Substitutions in a minibinder against a seed plant CS domain protein

A tryptophan on a beta strand marked the middle of the site on this target, a CS domain-containing protein from seed plants. Its partner was a 65-residue minibinder. Every structure and binding outcome described here was computed, and none was measured.

Target sequence: MAEKLAPEKRHSFLHNGQKVFEWDQTLDEVNMYINLPPNVHSKQFYCKIQSKHLELGIKGNPPYLNHDLTCPVKTDSSFWTLEDDIMHITLQKRDKGQTWASPIVGQGQLDPYATDLEQKRLMLQRFQEEIAINIEIVKNRVTLTHIPNVGHVTLL

Starting binder: QKKKRKFYVFPNEDDDEESSDAGKMIVLAKGIRRLEERRERGESSDEDEEIMESLRRYLRRLLAQ

A model of the two together, with the target as the first chain:
Amino acid sequence: MAEKLAPEKRHSFLHNGQKVFEWDQTLDEVNMYINLPPNVHSKQFYCKIQSKHLELGIKGNPPYLNHDLTCPVKTDSSFWTLEDDIMHITLQKRDKGQTWASPIVGQGQLDPYATDLEQKRLMLQRFQEEIAINIEIVKNRVTLTHIPNVGHVTLL
Amino acid sequence: QKKKRKFYVFPNEDDDEESSDAGKMIVLAKGIRRLEERRERGESSDEDEEIMESLRRYLRRLLAQ
């Protein structure tokens, strides 16, 4: 069975017993999921992603979140969507391969055991992706110039 | 009640002036991919198809520059 068949569980941040957001991550991205109030028109929501800061909420109201991100993100390729009753924020990691212990400083923090598991999961994903890239290079003779900061293959 | 809000994709509109075409293309491609995944799950609506077409049109425009 392929090890990726089961969906990864989202991590939750709760405040006073209420879910504030869920989040997960890949090698390249951090995703945040926020439940939307049902009586608000989609145009009333806003989300501003800066390199180390996230602000979002409903226009004309105090922000729902207005906090520093754990690590820098690429602002020009980060984005957000409204999907059913969920605001989904997709943060592109500036340092790809860095494991985040939380999306926001001090909020959603994984405990040390969960952080270790997350790191191991992402390391396995990294190996799998590097193996797949190397297989494609052998099959298709793709040059390594498409990998921006390497003149070498990192796995082999 | 169905919890079916229309799908929207919002590029980051930070007030910085950097905004690269490469970044916009990545956002559009990922948005299109998410809409395709919704369709594969049988969850798409007529509005989703209109949005997907709009994103594809914009992506084609950026690629033609």

At the start, a short binder strand paired with the target's Trp80 and Leu82, a binder loop ran past target Ile49 and Thr75, and a binder helix lay over target Phe79. Each variant was compared with the parent sequence, meaning the best design so far. All substitutions were in the binder.

The first variant combined tyrosine 8 to histidine, asparagine 12 to tyrosine, aspartate 14 to glutamine and glycine 23 to phenylalanine, and was predicted to impair binding severely. No reliable pose emerged. In the parent, Tyr8 had rested on target Ser42 and Leu82, and Asn12 had hydrogen-bonded to the backbone of target Ile49 and Thr75.

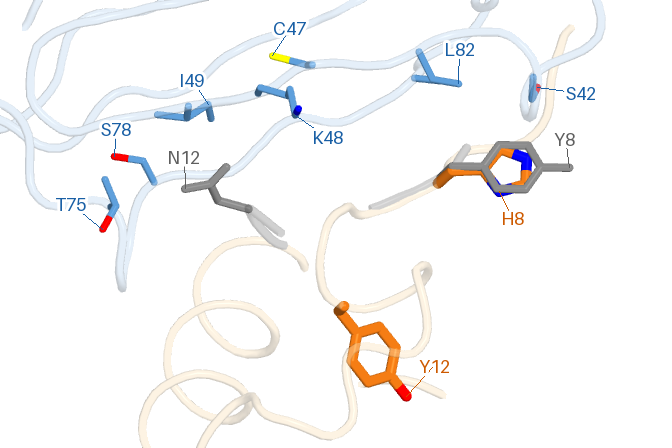
Tyrosine 8 to histidine and asparagine 12 to tyrosine near target Ser42, Ile49, Thr75 and Leu82, with old side chains gray, new ones orange and target residues blue. These views use one predicted model apiece and draw its polar contacts as dashes; some don't hold up in repeat predictions, and the text doesn't count them.

Arginine 5 to lysine with aspartate 15 to glycine was predicted to improve binding, and both were kept. Position 5 lost its hydrogen bonds around target Ser42 and Asp84, and position 15 its salt bridge to target Lys48. However, binder Lys6 paired with target Asp84, Asp14 met target Lys48, and Asp16 bonded to target Ser51. Glycine's flexibility may have let the loop resettle.

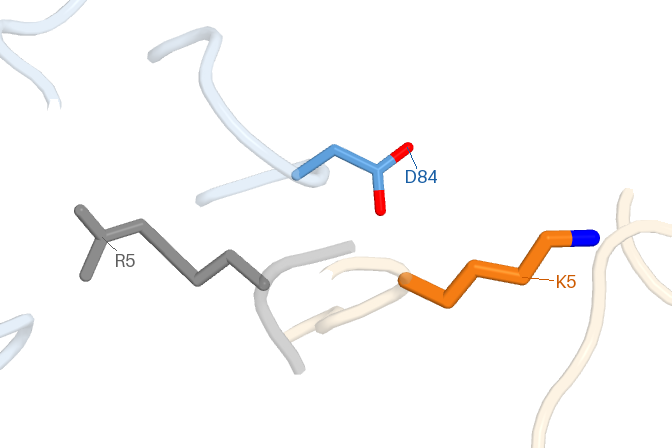
Arginine 5 to lysine beside target Asp84, with the old binder overlaid on the new pose.

Isoleucine 26 to glutamine plus arginine 34 to serine sharply impaired predicted binding. Ile26 had touched target Ser77, while Arg34 had lain on target Phe79 and hydrogen-bonded to His88 and Thr90. Neither replacement held a lasting contact, suggesting a loosened helix.

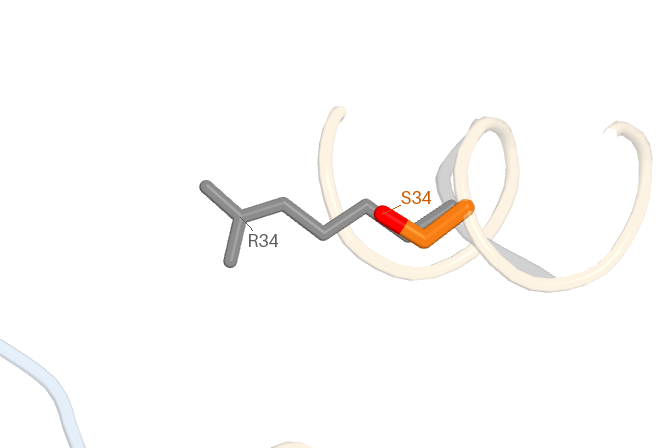
Arginine 34 to serine, with the old binder overlaid on the new pose and no target residue close enough to draw.

With tyrosine 8 to tryptophan, lysine 30 to leucine and arginine 34 to lysine, predicted binding was badly impaired, and the pose was uncertain. Leucine could not replace Lys30's salt bridge to target Glu29, and lysine offered arginine's charge without its flat, multiply hydrogen-bonding tip.

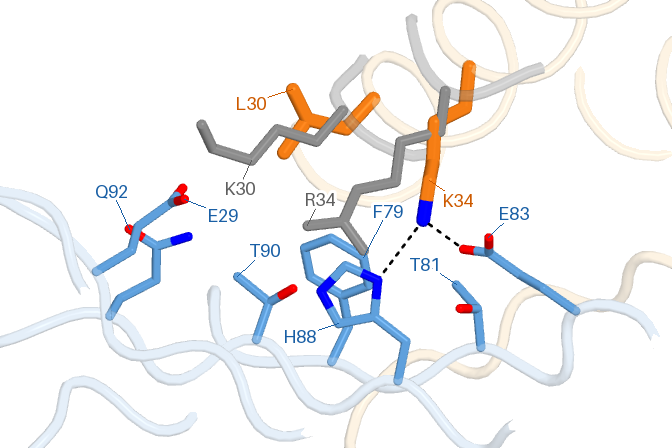
Arginine 34 to lysine and lysine 30 to leucine near target Glu29, Phe79, His88 and Thr90.

Lysine 2 to proline, phenylalanine 7 to methionine, glutamate 18 to proline and glutamate 43 to leucine together improved predicted binding and were carried forward. Met7 covered target Thr81 and Glu83 as phenylalanine had, and the other three made little or no contact. Binder Tyr8 gained a hydrogen bond to target Ser42, while Lys6 lost its backbone pairing. The contacts left the gain largely unexplained.

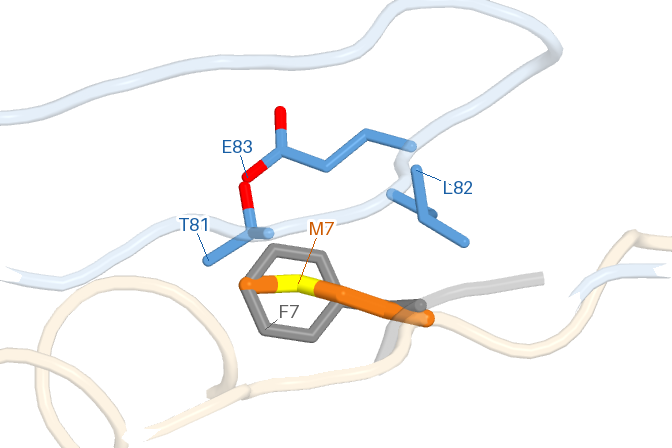
Phenylalanine 7 to methionine beside target Thr81, Leu82 and Glu83.

Lysine 5 to asparagine, phenylalanine 10 to tryptophan and arginine 34 to asparagine were predicted to impair binding greatly. Trp10 still sat on target Trp80 and Leu82, but Lys5's salt bridge to target Asp85 vanished, as did position 34's contacts. Binder Met7 and Tyr8 also lost some packing.

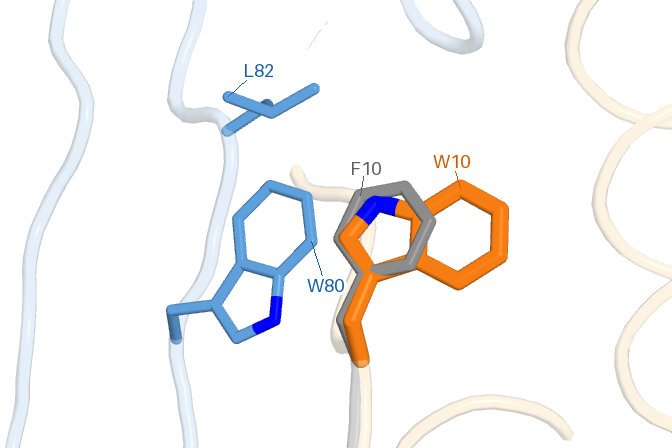
Phenylalanine 10 to tryptophan against target Trp80 and Leu82.

Tyrosine 8 to lysine with aspartate 14 to asparagine impaired predicted binding. Lys8 kept the backbone pairing and the bond to target Ser42 but no longer packed against target Leu82. Asn14 stayed on target Lys48 and added a backbone bond to Gln50.

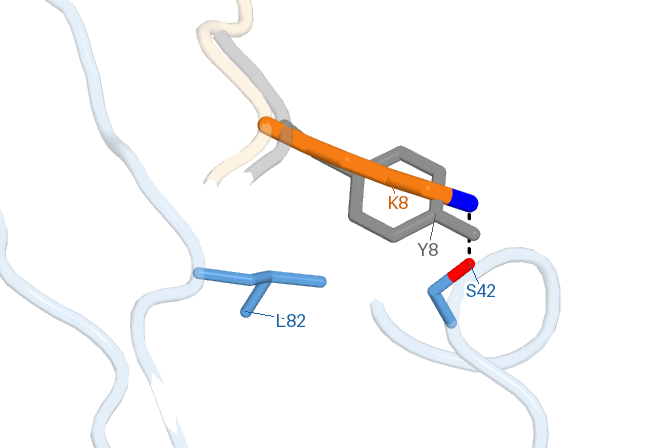
Tyrosine 8 to lysine near target Ser42 and Leu82.

Glutamate 17 to alanine, isoleucine 26 to tyrosine, valine 27 to alanine and arginine 34 to leucine were predicted to impair binding heavily. Glu17's hydrogen bonds to target Thr75 and salt bridge to Arg94 disappeared, and Leu34 retained only target Phe79. Tyr26 reached further, to target Gln92, Asn149 and Val150, apparently without compensating.

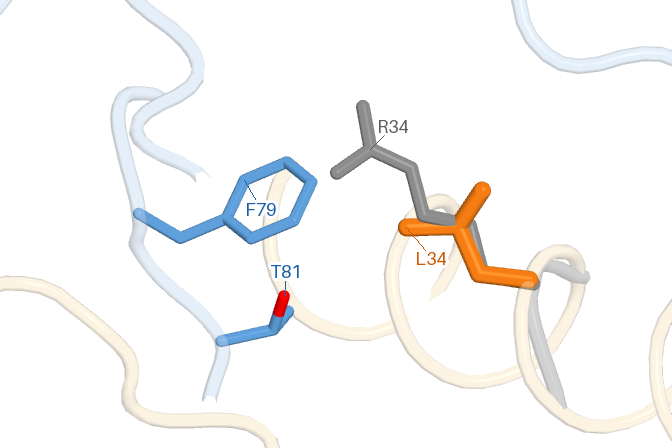
Arginine 34 to leucine near target Phe79 and Thr81, with the old binder overlaid on the new pose.

For tyrosine 8 to phenylalanine, asparagine 12 to serine and isoleucine 26 to leucine, the prediction was strongly impaired binding. Phe8 lost the pairing with target Leu82 and lay on Phe79 and Thr81 instead, suggesting that the strand had slipped. Ser12 held none of asparagine's contacts, while Leu26 remained on target Ser77.

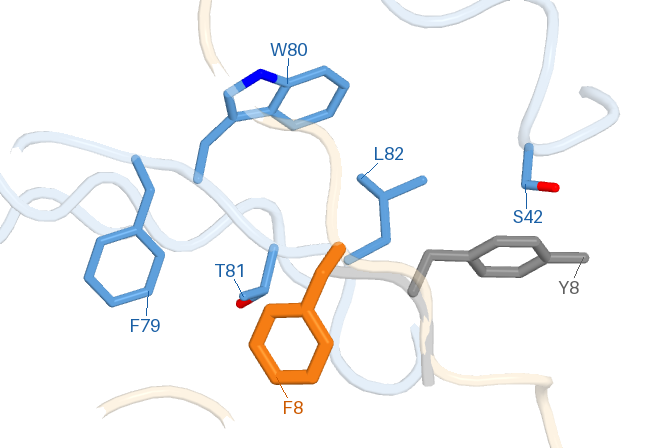
Tyrosine 8 to phenylalanine near target Ser42, Phe79, Thr81 and Leu82.

Phenylalanine 10 to valine, glutamate 17 to glutamine and lysine 30 to valine impaired predicted binding. The smaller Val10 reached target Trp80 but not Leu82. Neutral Gln17 had only a hydrogen bond to target Arg94 in place of the salt bridge. Val30 lost the salt bridge to target Glu29, which binder Arg34 took over, leaving Phe79.

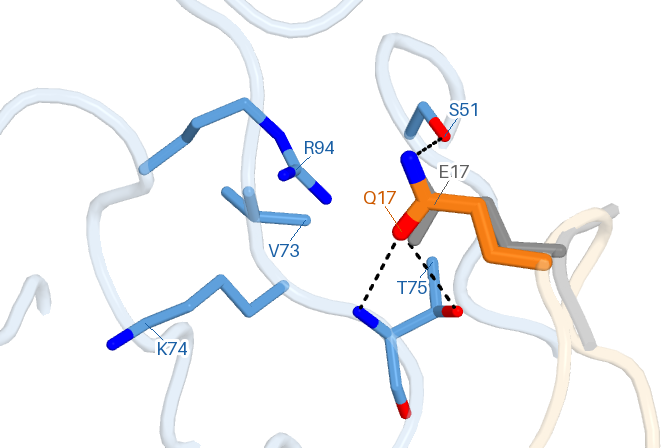
Glutamate 17 to glutamine near target Ser51, Thr75 and Arg94.

Tyrosine 8 to lysine, now paired with glutamate 37 to aspartate, was predicted to impair binding. Position 37 had no stable contact either way, so the repeated loss of packing on target Leu82 was the likelier cause.

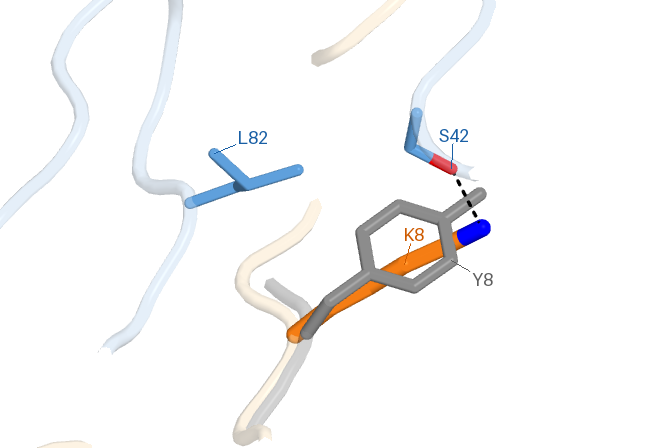
Tyrosine 8 to lysine beside target Ser42 and Leu82.

Aspartate 16 to glutamate with arginine 34 to leucine impaired predicted binding. Leu34 covered target Phe79 and His88 but could not hydrogen-bond to His88 or Thr90, hinting that packing alone was insufficient. Glu16 lost one bond to target Ser51, and binder Glu17 came close to the like-charged target Asp76.

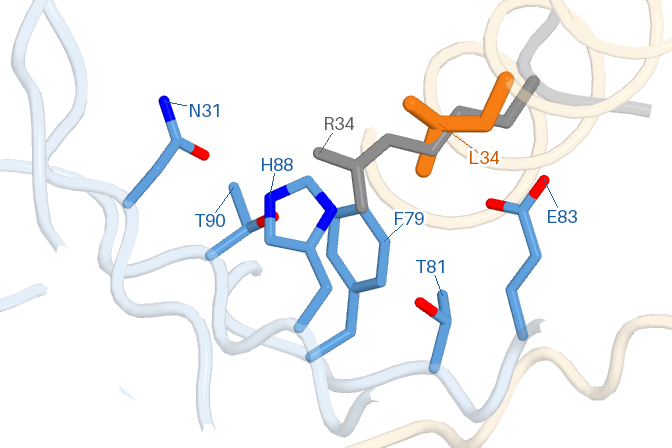
Arginine 34 to leucine near target Phe79, His88 and Thr90.

Methionine 7 to serine, serine 19 to histidine and valine 27 to isoleucine were predicted to impair binding. Little changed at positions 19 and 27, but serine seemed too short to cover target Thr81 and Glu83. Despite new backbone bonds in the loop, hydrogen bonds to target Ser42, Ser51 and Asp76 were lost.

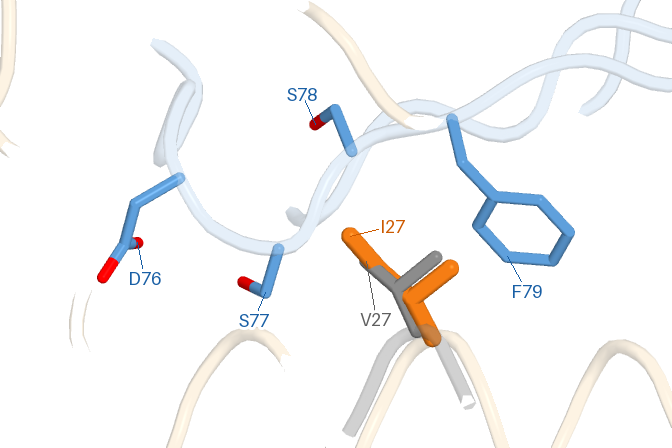
Valine 27 to isoleucine beside target Ser77 and Phe79.

Asparagine 12 to glutamine with glycine 23 to phenylalanine drastically impaired predicted binding, leaving no dependable pose. The longer amide may have fitted poorly between target Ile49 and Thr75, or the new ring may have crowded target Asp76 and Ser77.

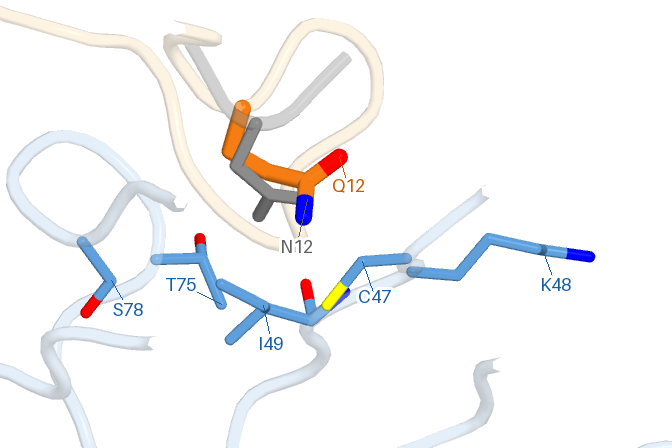
Asparagine 12 to glutamine near target Ile49, Thr75 and Ser78.

Phenylalanine 10 to tyrosine, serine 20 to arginine and valine 27 to methionine were predicted to improve binding and joined the parent sequence. Tyr10 stayed on target Trp80 and Leu82, and Met27 on Ser77 and Phe79, while Arg20 kept only the backbone bond to target Asp76. The gain may have come indirectly, as binder Glu17 met target Ser51, Lys30 reached target Gln92, and Arg38 formed a salt bridge with target Glu83.

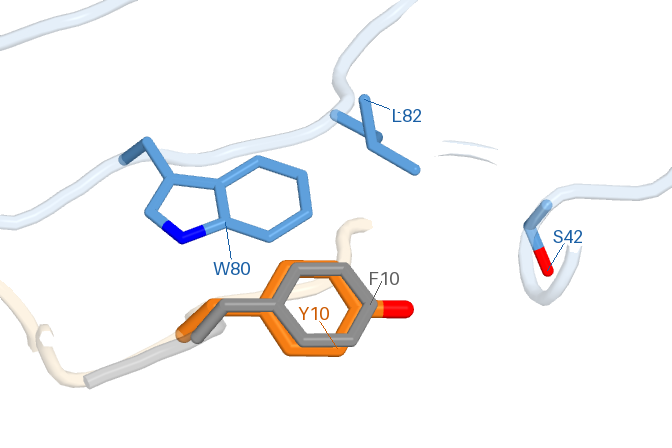
Phenylalanine 10 to tyrosine near target Ser42, Trp80 and Leu82.

Aspartate 14 to tyrosine, arginine 20 to valine and glutamate 36 to tryptophan impaired predicted binding. Their own contacts were unchanged and offered little explanation, though Tyr14 removed a negative charge beside target Lys48. Binder Tyr8 lost its bond to target Ser42, and Lys30 traded packing for polar contacts.

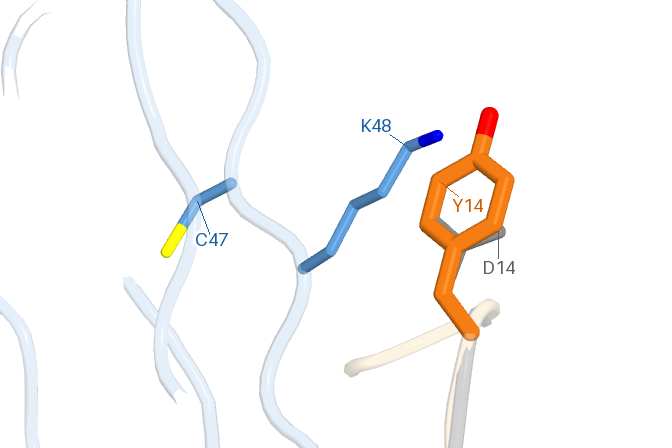
Aspartate 14 to tyrosine beside target Cys47 and Lys48.

Glutamate 17 to phenylalanine with arginine 34 to tyrosine was predicted to impair binding severely. No trustworthy pose remained, plausibly because rings had replaced two charged anchors, one at target Thr75 and Arg94 and the other at His88 and Thr90.

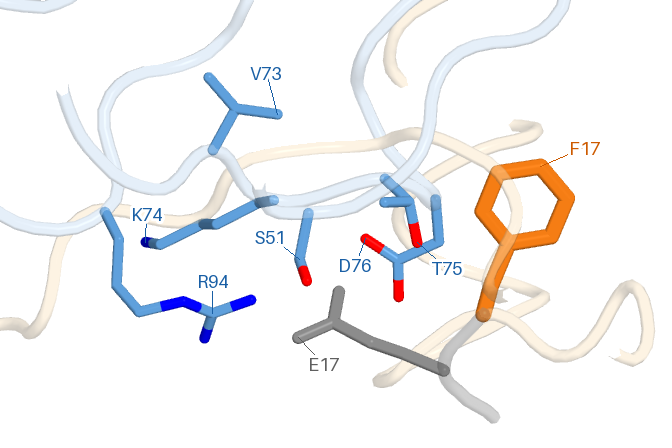
Glutamate 17 to phenylalanine near target Ser51, Thr75 and Arg94, with the variant overlaid on the earlier pose.

Glutamate 17 to isoleucine with lysine 24 to glutamine greatly impaired predicted binding, again without a reliable pose. Lys24 had only grazed target Asp76, so suspicion fell on Ile17, whose side chain could bond to neither target Thr75 nor Arg94.

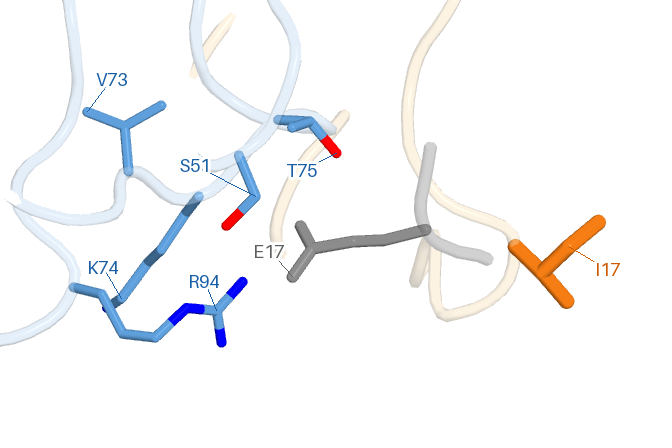
Glutamate 17 to isoleucine near target Ser51, Thr75 and Arg94.

The best design was the variant that introduced Tyr10, Arg20 and Met27 on top of the earlier retained substitutions. It was predicted to bind far better than the start, with a confidently modelled interface.

Final binder: QPKKKKMYVYPNEDGDEPSRDAGKMIMLAKGIRRLEERRERGLSSDEDEEIMESLRRYLRRLLAQ

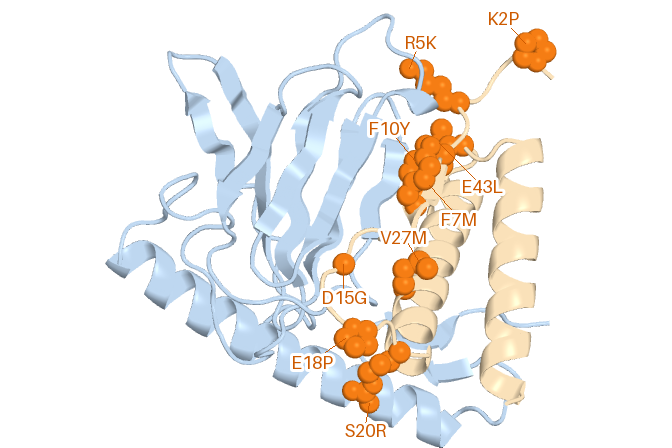
The final complex, with the target pale blue, the binder pale orange and side chains differing from the start as orange spheres.

Since substitutions always came in groups, the lessons were inferences. The predictions favored a binder strand paired with target Trp80 and Leu82, carrying tyrosine at 8, tyrosine or phenylalanine at 10, and a sizeable nonpolar residue at 7 over target Thr81. In the binder loop, they favored Asn12 for the target backbone at Ile49 and Thr75, Asp16 for target Ser51, and Glu17 for target Thr75 and Arg94.

On the helix, they favored nonpolar residues at 26 and 27 against target Ser77, Lys30 opposite target Glu29, and Arg34 across target Phe79, His88 and Thr90, with binder Lys5 and Arg38 facing the target's acidic Glu83 to Asp85. The changes to avoid were bulk at binder Gly23, loss of charge at Glu17 or Lys30, and replacement of Tyr8, Asn12 or Arg34, where even close chemical relatives appeared only in variants with impaired predicted binding.